Swapping side chains on a nanobody against a glutathione S-transferase domain protein

The target was a glutathione S-transferase domain protein from Actinomycetes.

Target sequence: MEKIWHIADDADLAVARETGMYRMSTRGVTLESAGFVHCSYDHQVEDVAKALFAEDSDGLVVLVLDPDVLRSCGLTIRDEAESSSAGGEVYPHVYGPIPMDAVVAVRPAGFVDGEFVVGPPA

Starting nanobody, numbered sequentially along the chain: QVQLVESGGGLVQAGGSLRLSCAASGFTSSNVIMAWFRRAPGKEREFVAAITVALGWLFYTDSVKGRFTISRDHAKNTVSLQMNSLRPEDTAVYYCATFSTRRRPYYWGQGTRVTVSA

Here is the predicted structure of the unmutated complex.
């Protein structure tokens, strides 16, 4: 099963470690607001990072998630298209808070010379 | 400098429709989210809908899903909120907002009033 990735700010991860649950959809949009955590497949993650995170990239991490683990926790995952994007690209949406016990790895991330770089698990 | 101007508010009967528009200027980056928030009398401002400018990702609060549609006109740099099947509880001042950093100052418009009568 293909892993899914979520680009997060380390401050939001710190809150999630204290509460046990990660509750952001994307930067600036909470799970409470949107109803799902917006995620990416690994082939999508660089373009997402460049489009949404490049101009404020200090303290980025990637949460690596396994769909089978998420489903075992009772979460629904839907592959849904974004209507405004050229080509109608499909992304995985996780419907509910992500228990920190379900995060397979946390990898530091950032930009080096304009490229999004994901480091080894912390 | 980012400037946001809302329009399209007004009085409408329950079950009716309105289309709000937000004209935005002063962006130097595509790393922005454009959003609609609303404030009902006596309540705090709440999120309604958002679109990521670069990727067109759409987000909606549960109470408006299926009734409201956020969209963006790239050529005119405007964001619209089509509001259908309006209910009295949608009565609020609607604000256009943008967010471009994790440090959280949204830039806010002045707001446009929507009143939905029973």
């Amino acid at each position: 099963m293909e892993k899914i990735w979520h680009i997060a700010d380390d401050a939001d991860l710190a809150v999630a470690r204290e509460t046990g649950m990660y509750r952001m959809s994307t930067r600036g949009v909470t799970l409470e607001s949107a109803g799902f955590v917006h995620c990416s497949y690994d082939h999508q993650v660089e373009d997402v990072a460049k489009a949404l995170f490049a101009e404020d990239s200090d303290g980025l991490v990637v949460l690596v998630l396994d769909p089978d683990v998420l489903r075992s926790c009772g979460l629904t995952i839907r592959d849904e298209a974004e209507s405004s994007s050229a080509g109608g690209e499909v992304y995985p949406h996780v419907y509910g808070p992500i228990p920190m016990d379900a995060v397979v790895a946390v990898r530091p991330a950032g930009f080096v010379d304009g490229e999004f770089v994901v480091g080894p698990p912390a | 400098q980012v400037q946001l101007v809302e329009s399209g508010g007004g009085l409408v009967q329950a079950g009716g429709s309105l289309r709000l528009s937000c004209a935005a200027s002063g962006f130097t980056s595509s790393n922005v989210i454009m959003a609609w928030f609303r404030r009902a009398p006596g309540k705090e401002r709440e999120f309604v809908a958002a679109i990521t400018v670069a990727l067109g990702w759409l987000f909606y609060t549960d109470s408006v899903k299926g009734r409201f549609t956020i969209s963006r006109d790239h050529a005119k740099n405007t964001v619209s909120l089509q509001m259908n099947s309006l209910r009295p509880e949608d009565t609020a001042v609607y604000y256009c907002a943008t967010f471009s950093t994790r440090r959280r100052p949204y830039y806010w418009g002045q707001g446009t009033r929507v009143t939905v009568s029973a």

All structures and effects on binding here were computed, and none has been tested in the lab.

Step 1 was L58Y, in the binder's CDR2 loop. Owing to this swap, the predicted complex weakened sharply. The leucine had only grazed target residues F36, E82, S83 and S84, yet with tyrosine the nanobody had no reliable placement on the target. A larger, stiffer ring may not fit at this edge, though such light contacts hardly explain so large a loss. The starting design remained the reference, the best so far and the base for the next swap.

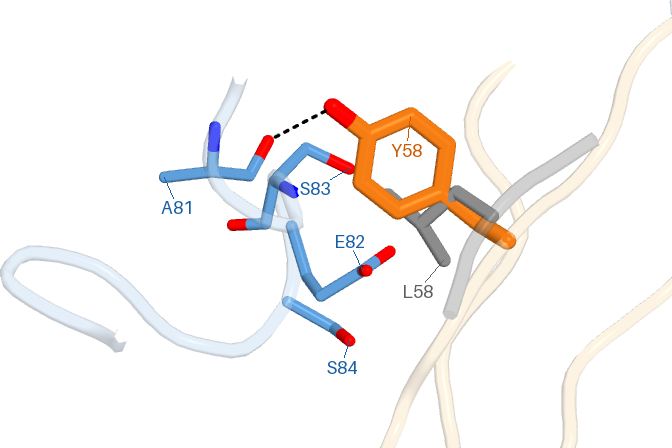
L58Y beside target residues A81, E82, S83 and S84, with the old side chain in gray, the new one in orange and the target's residues in blue. These views use one predicted model apiece and draw its polar contacts as dashes; the text counts only contacts that most of the models share.

Step 2 was V32I+F99Y, in CDR1 and CDR3. As a result of the pair, predicted affinity increased greatly. Binder position 32 had no consistent contact with the target before or after, and the ring at 99 lay against target R27 and G28 either way. The contacts therefore leave the gain unexplained. An extra methylene or a new hydroxyl might have steadied the loops, but neither swap can take the credit alone. Both went into the new reference.

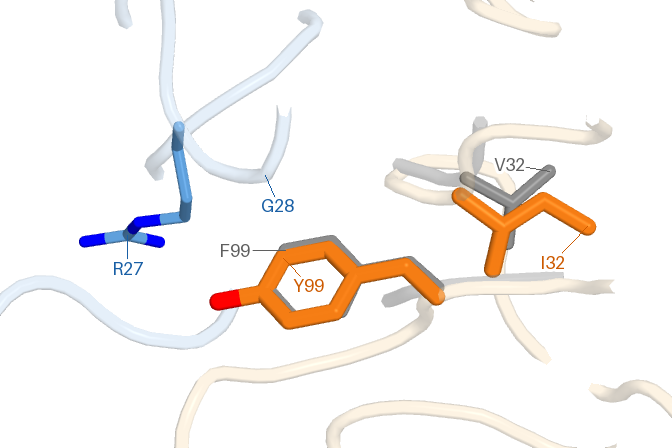
V32I+F99Y, with target residues R27 and G28.

Step 3 made W57E in CDR2. Modeled engagement of the target by this variant waned drastically. The tryptophan had nestled among target H38, V48, L52, E82 and Y91, and no trustworthy pose emerged without it. Glutamate probably failed to cover this largely nonpolar patch, and it would also have brought a negative charge close to the target's E82. The reference kept W57.

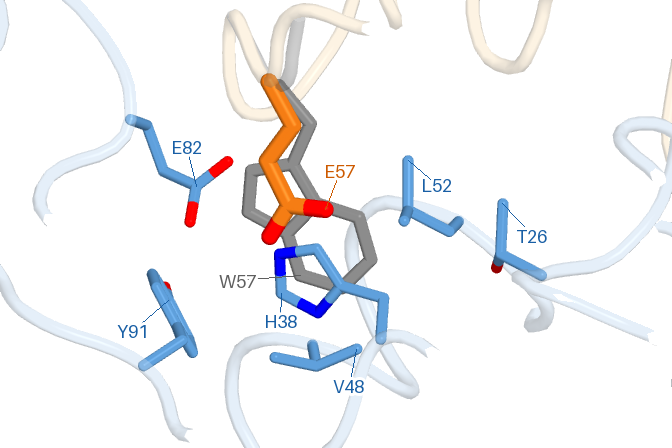
W57E laid onto the earlier design's pose, among target residues T26, H38, V48, L52, E82 and Y91.

Step 4 evaluated S29R, in CDR1. This binder was predicted to bind about as strongly as the reference. Serine had hydrogen-bonded to target E55, whereas arginine simply rested against it, forming no salt bridge despite the opposite charges. Elsewhere, binder N31 gained a backbone hydrogen bond to E55, while binder R102 lost its packing against target D9 and its salt bridge to target D56. The gains and losses may have canceled, and the swap was dropped.

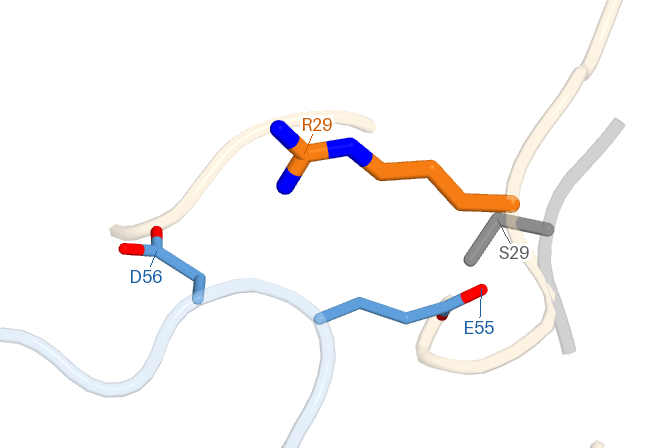
S29R, with target residues E55 and D56.

Step 5 gave the binder T52I in CDR2, and the predicted result was a severe loss of binding. The threonine had sat against the target's L52, and the isoleucine variant could not be placed with confidence. A greasier side chain might seem a natural partner for leucine, but perhaps there was no room for it, or the threonine's hydroxyl helped shape the loop. Threonine stayed.

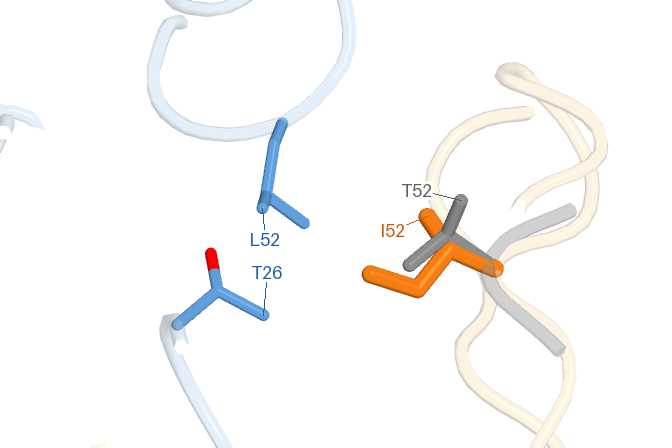
T52I, with target residues T26 and L52.

Step 6 was T101S, in CDR3. Owing to this swap, the modeled complex strengthened. Threonine and serine both merely brushed target D56, so the contacts offer no clear cause. Serine keeps the hydroxyl and sheds a methyl group, which may have let the loop settle more comfortably. S101 joined I32 and Y99 in the reference.

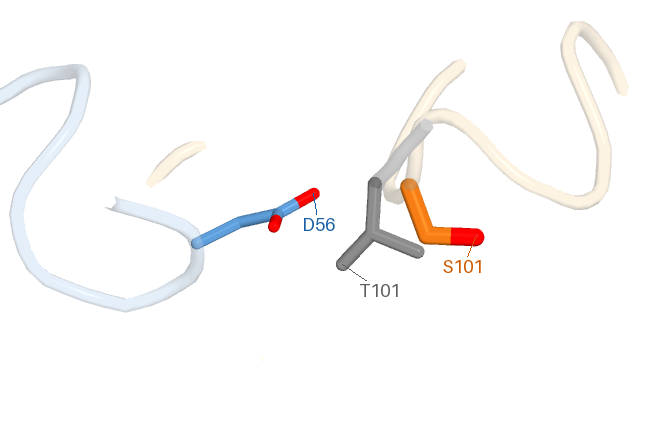
T101S beside target residue D56.

Step 7 was N31Y, in CDR1. After this swap, predicted affinity roughly held. The asparagine had hydrogen-bonded to the backbone of target L52 and leaned on both L52 and E55, while tyrosine made no lasting contact. Binder S29 also lost its hydrogen bond to target E55, and binder L55 its contact with target L52, although binder R102 gained a hydrogen bond to the backbone of target D56. The asparagine's contacts appeared to be dispensable, but with nothing gained overall, the reference kept N31.

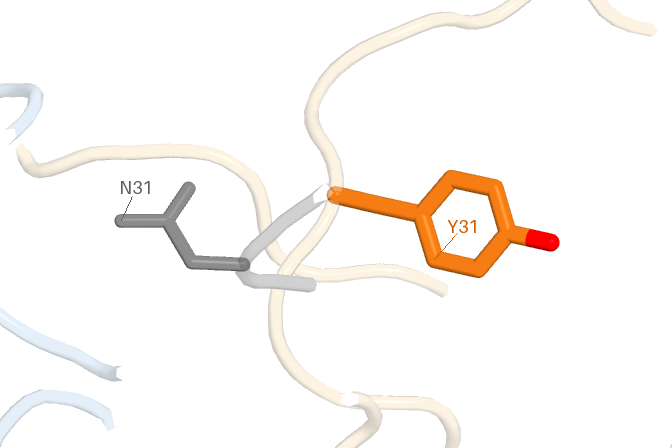
N31Y, with the old binder laid onto the new pose and no target residue near enough to draw.

Step 8 combined two CDR2 swaps, I51T+L55Q. Computed engagement of the target fell steeply. Binder I51 had no regular contact with the target, but L55 had covered V48, A51 and L52 on a target helix, and the variant found no convincing pose. Polar glutamine is a plausible misfit for that hydrophobic surface. Threonine at 51 could also have disturbed the loop's support, so the blame cannot be divided. Neither swap was kept.

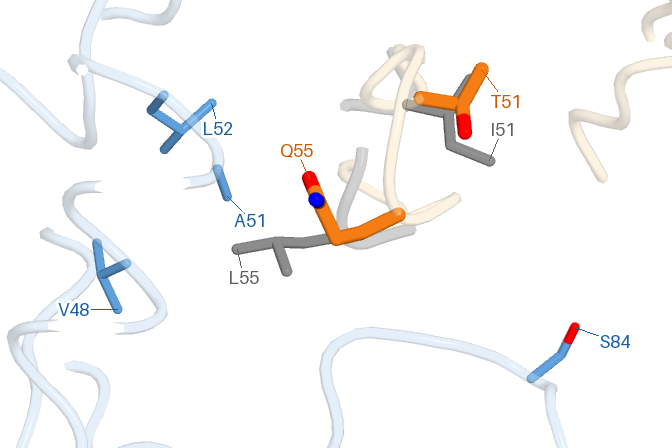
I51T+L55Q, with target residues V48, A51, L52 and S84.

Step 9 evaluated S30R+I33E, both in CDR1. This binder was expected to bind far more weakly than the reference. Binder S30 had hydrogen-bonded to target E55 through its backbone and side chain, and binder I33 had rested on target G28. The variant's position on the target was uncertain. A long arginine may have spoiled the serine's close-range bonding, or glutamate may have buried a charge against a glycine that could not balance it. Both swaps were discarded.

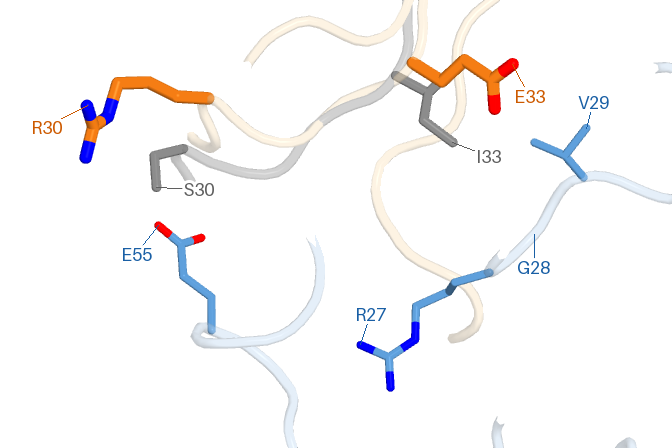
S30R+I33E, with target residues R27, G28, V29 and E55.

In step 10 the binder took on N31K+F59L, in CDR1 and CDR2, and the result was a large predicted loss of binding. Binder N31 had touched target L52 and E55, while binder F59 had spread across target T26, V29, A34, F36 and H38. No dependable pose remained. Since position 31 had tolerated tyrosine, losing the broad aromatic ring at 59 is the likelier cause, but lysine was never tested alone. The reference was unchanged.

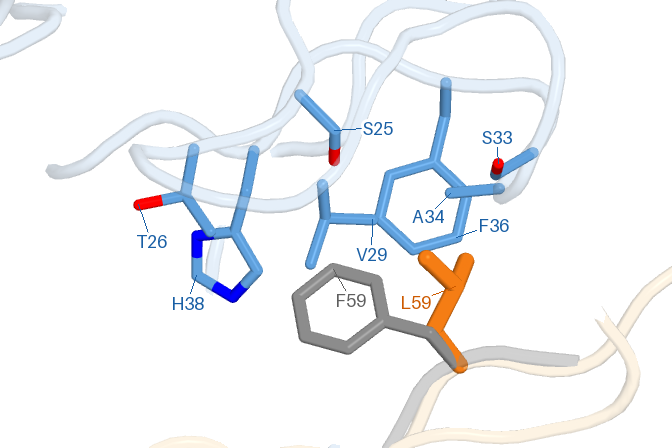
F59L laid onto the earlier design's pose, among target residues including T26, V29, A34, F36 and H38.

Step 11 was L55P, in CDR2. With this swap, the predicted complex became much weaker. The leucine had lain along target V48, A51 and L52, and the proline variant had no well-defined binding mode. Proline is nonpolar, but it has less reach, restricts the backbone and removes an amide hydrogen. Together with step 8, this suggested that the position needs both hydrophobic bulk and a suitable loop shape. L55 stayed.

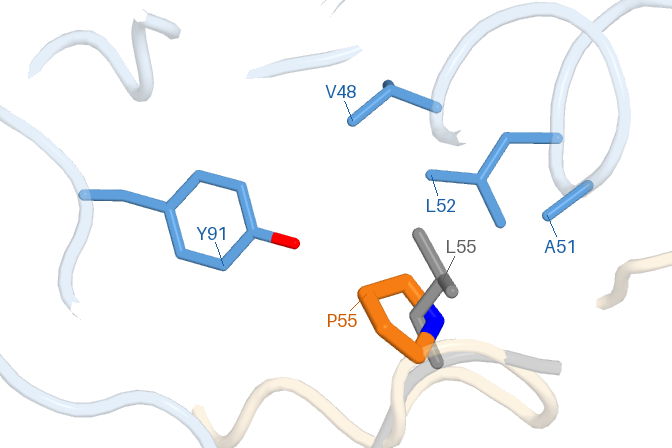
L55P laid onto the earlier design's pose, with target residues V48, A51, L52 and Y91.

Step 12 was R102W, in CDR3. As a result, computed affinity decreased greatly. The arginine had formed salt bridges with target D9 and D56, hydrogen-bonded to the backbone of target D58, and pressed against D9 and the target's similarly charged R27. With tryptophan, the complex could not be modeled confidently. A bulky neutral ring presumably could not replace a flexible positive side chain among those aspartates. The reference kept R102.

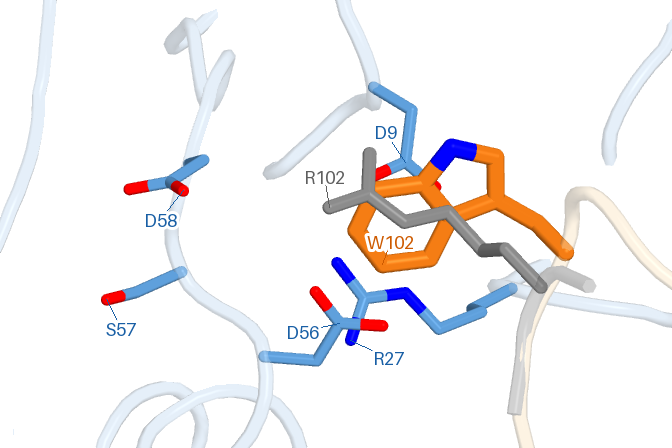
R102W, with target residues D9, R27, D56, S57 and D58.

Step 13 paired N31L+Y99F, in CDR1 and CDR3. Predicted engagement of the target by this variant waned. Leucine gave up the asparagine's contacts with target L52 and E55, while phenylalanine met target R27 and G28 just as tyrosine had. Binder S29 lost its hydrogen bond to E55, and binder R103 gained a salt bridge to target D56. Similar CDR1 losses had been harmless in step 7, which hints that the hydroxyl at 99 mattered, though the paired swaps cannot prove it. Neither was carried forward.

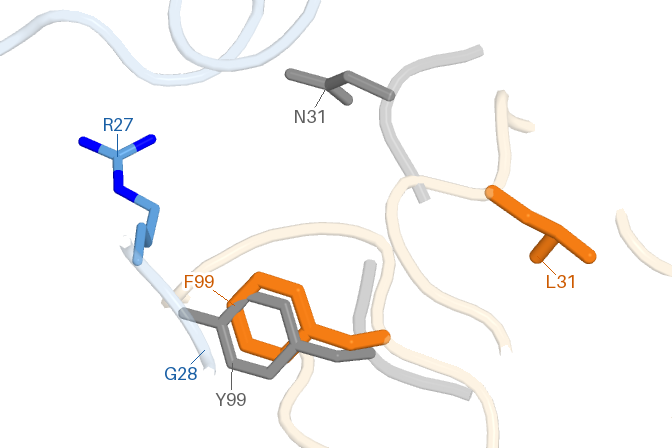
N31L+Y99F, with the old binder laid onto the new pose and target residues R27 and G28 drawn.

Step 14 evaluated R102N, in CDR3. This binder was predicted to bind much more weakly than the reference. Where arginine had reached target D9, R27, D56 and D58, asparagine only skimmed D56. A small polar side chain had now fared badly alongside a large aromatic one, pointing to the charge and reach of arginine as the missing ingredients. R102 stayed.

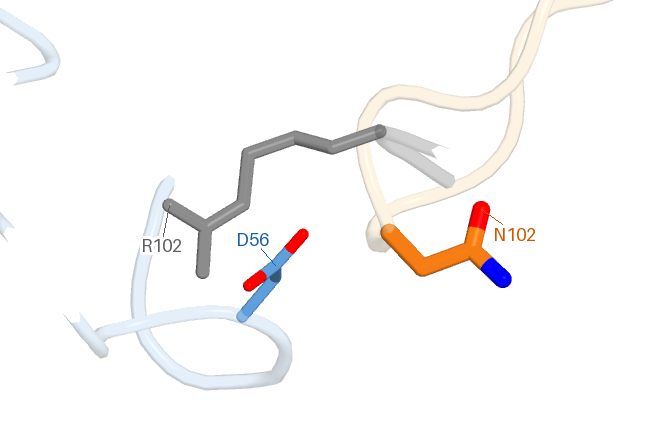
R102N beside target residue D56, with the old binder laid onto the new pose.

Step 15 gave the binder P105Q in CDR3, and the result was an improvement in predicted binding. Neither proline nor glutamine made steady contact with the target, and the changes appeared in the other loops. Binder S29 and S30 now nestled against target E55, and binder I32 against target L52. Meanwhile binder N31 stopped packing against those two residues, and binder L55 drew away from L52. Removing the proline's constraint may have let the loops reseat, an indirect effect that the contacts cannot confirm. Q105 entered the reference.

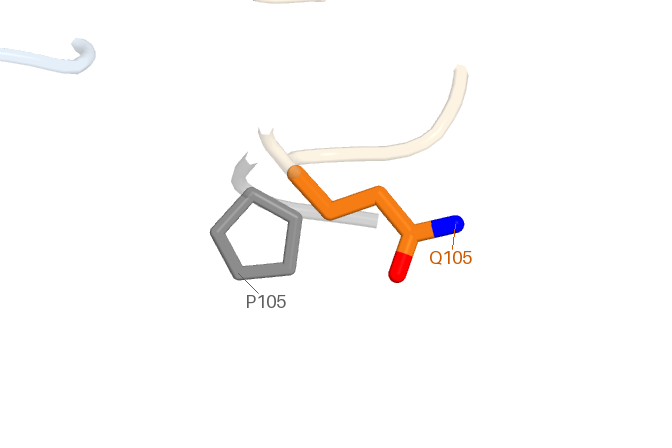
P105Q, with no target residue near enough to draw.

Step 16 was Y99G+S101R, both in CDR3. Owing to the pair, the modeled complex weakened dramatically. Binder Y99 had lain against target R27 and G28, and binder S101 had lightly touched target R27, L52, E55 and D56. The variant had no credible pose. Glycine would remove the ring and loosen the loop, while arginine might crowd a spot where a smaller residue had helped, and either could account for the loss. Both were dropped.

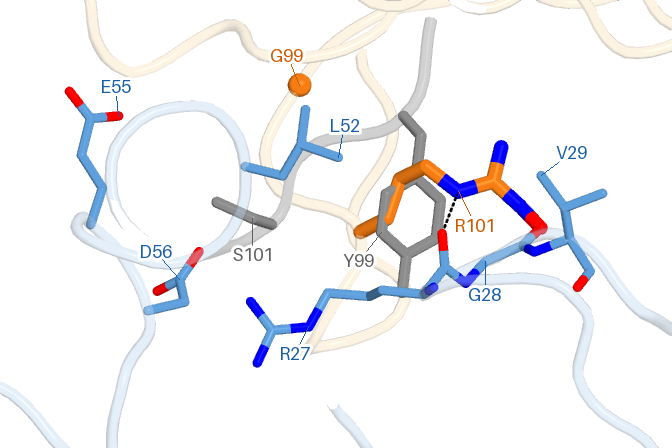
Y99G+S101R, with target residues R27, G28, V29, L52, E55 and D56.

The best design overall was the reference from step 15, carrying V32I+F99Y+T101S+P105Q. It was predicted to bind far better than the start, and its interface was modeled with confidence.

Final sequence: QVQLVESGGGLVQAGGSLRLSCAASGFTSSNIIMAWFRRAPGKEREFVAAITVALGWLFYTDSVKGRFTISRDHAKNTVSLQMNSLRPEDTAVYYCATYSSRRRQYYWGQGTRVTVSA

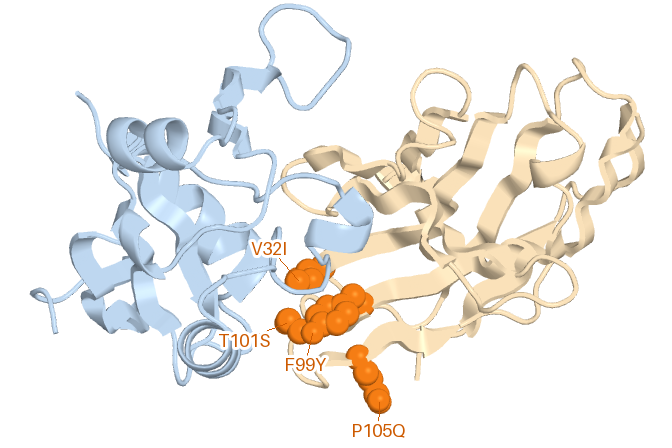
The whole final complex, with the target in pale blue, the binder in pale orange and the side chains that differ from the start as orange spheres.

For this target, the predictions favor a hydrophobic and aromatic core in the binder's CDR2. In the final model, binder W57 sat among target T26, H38, V48, L52, E82 and Y91, binder F59 covered target T26, V29, A34, F36 and H38, and binder L55 met the target helix at V48 and A51. Beside them, binder T52 and L58 did better than bulkier replacements. Every variant that altered this loop fared much worse, so polar or charged substitutes, proline and the loss of a ring all look like things to avoid there.

In CDR3, the predictions favor an aromatic ring at 99 against target R27 and G28, a small serine at 101, and an arginine within reach of target D9 and D56. Binder R102 supplied those salt bridges in earlier models and R104 did in the final one, so the exact partner is uncertain, but both neutral replacements at 102 were costly. CDR1 was more forgiving at 29 and 31, although adding charges at 30 and 33 together was not tolerated. The favored approach is to preserve the aromatic core and the positive charge, and to seek gains from modest swaps in and around the loops that flank them.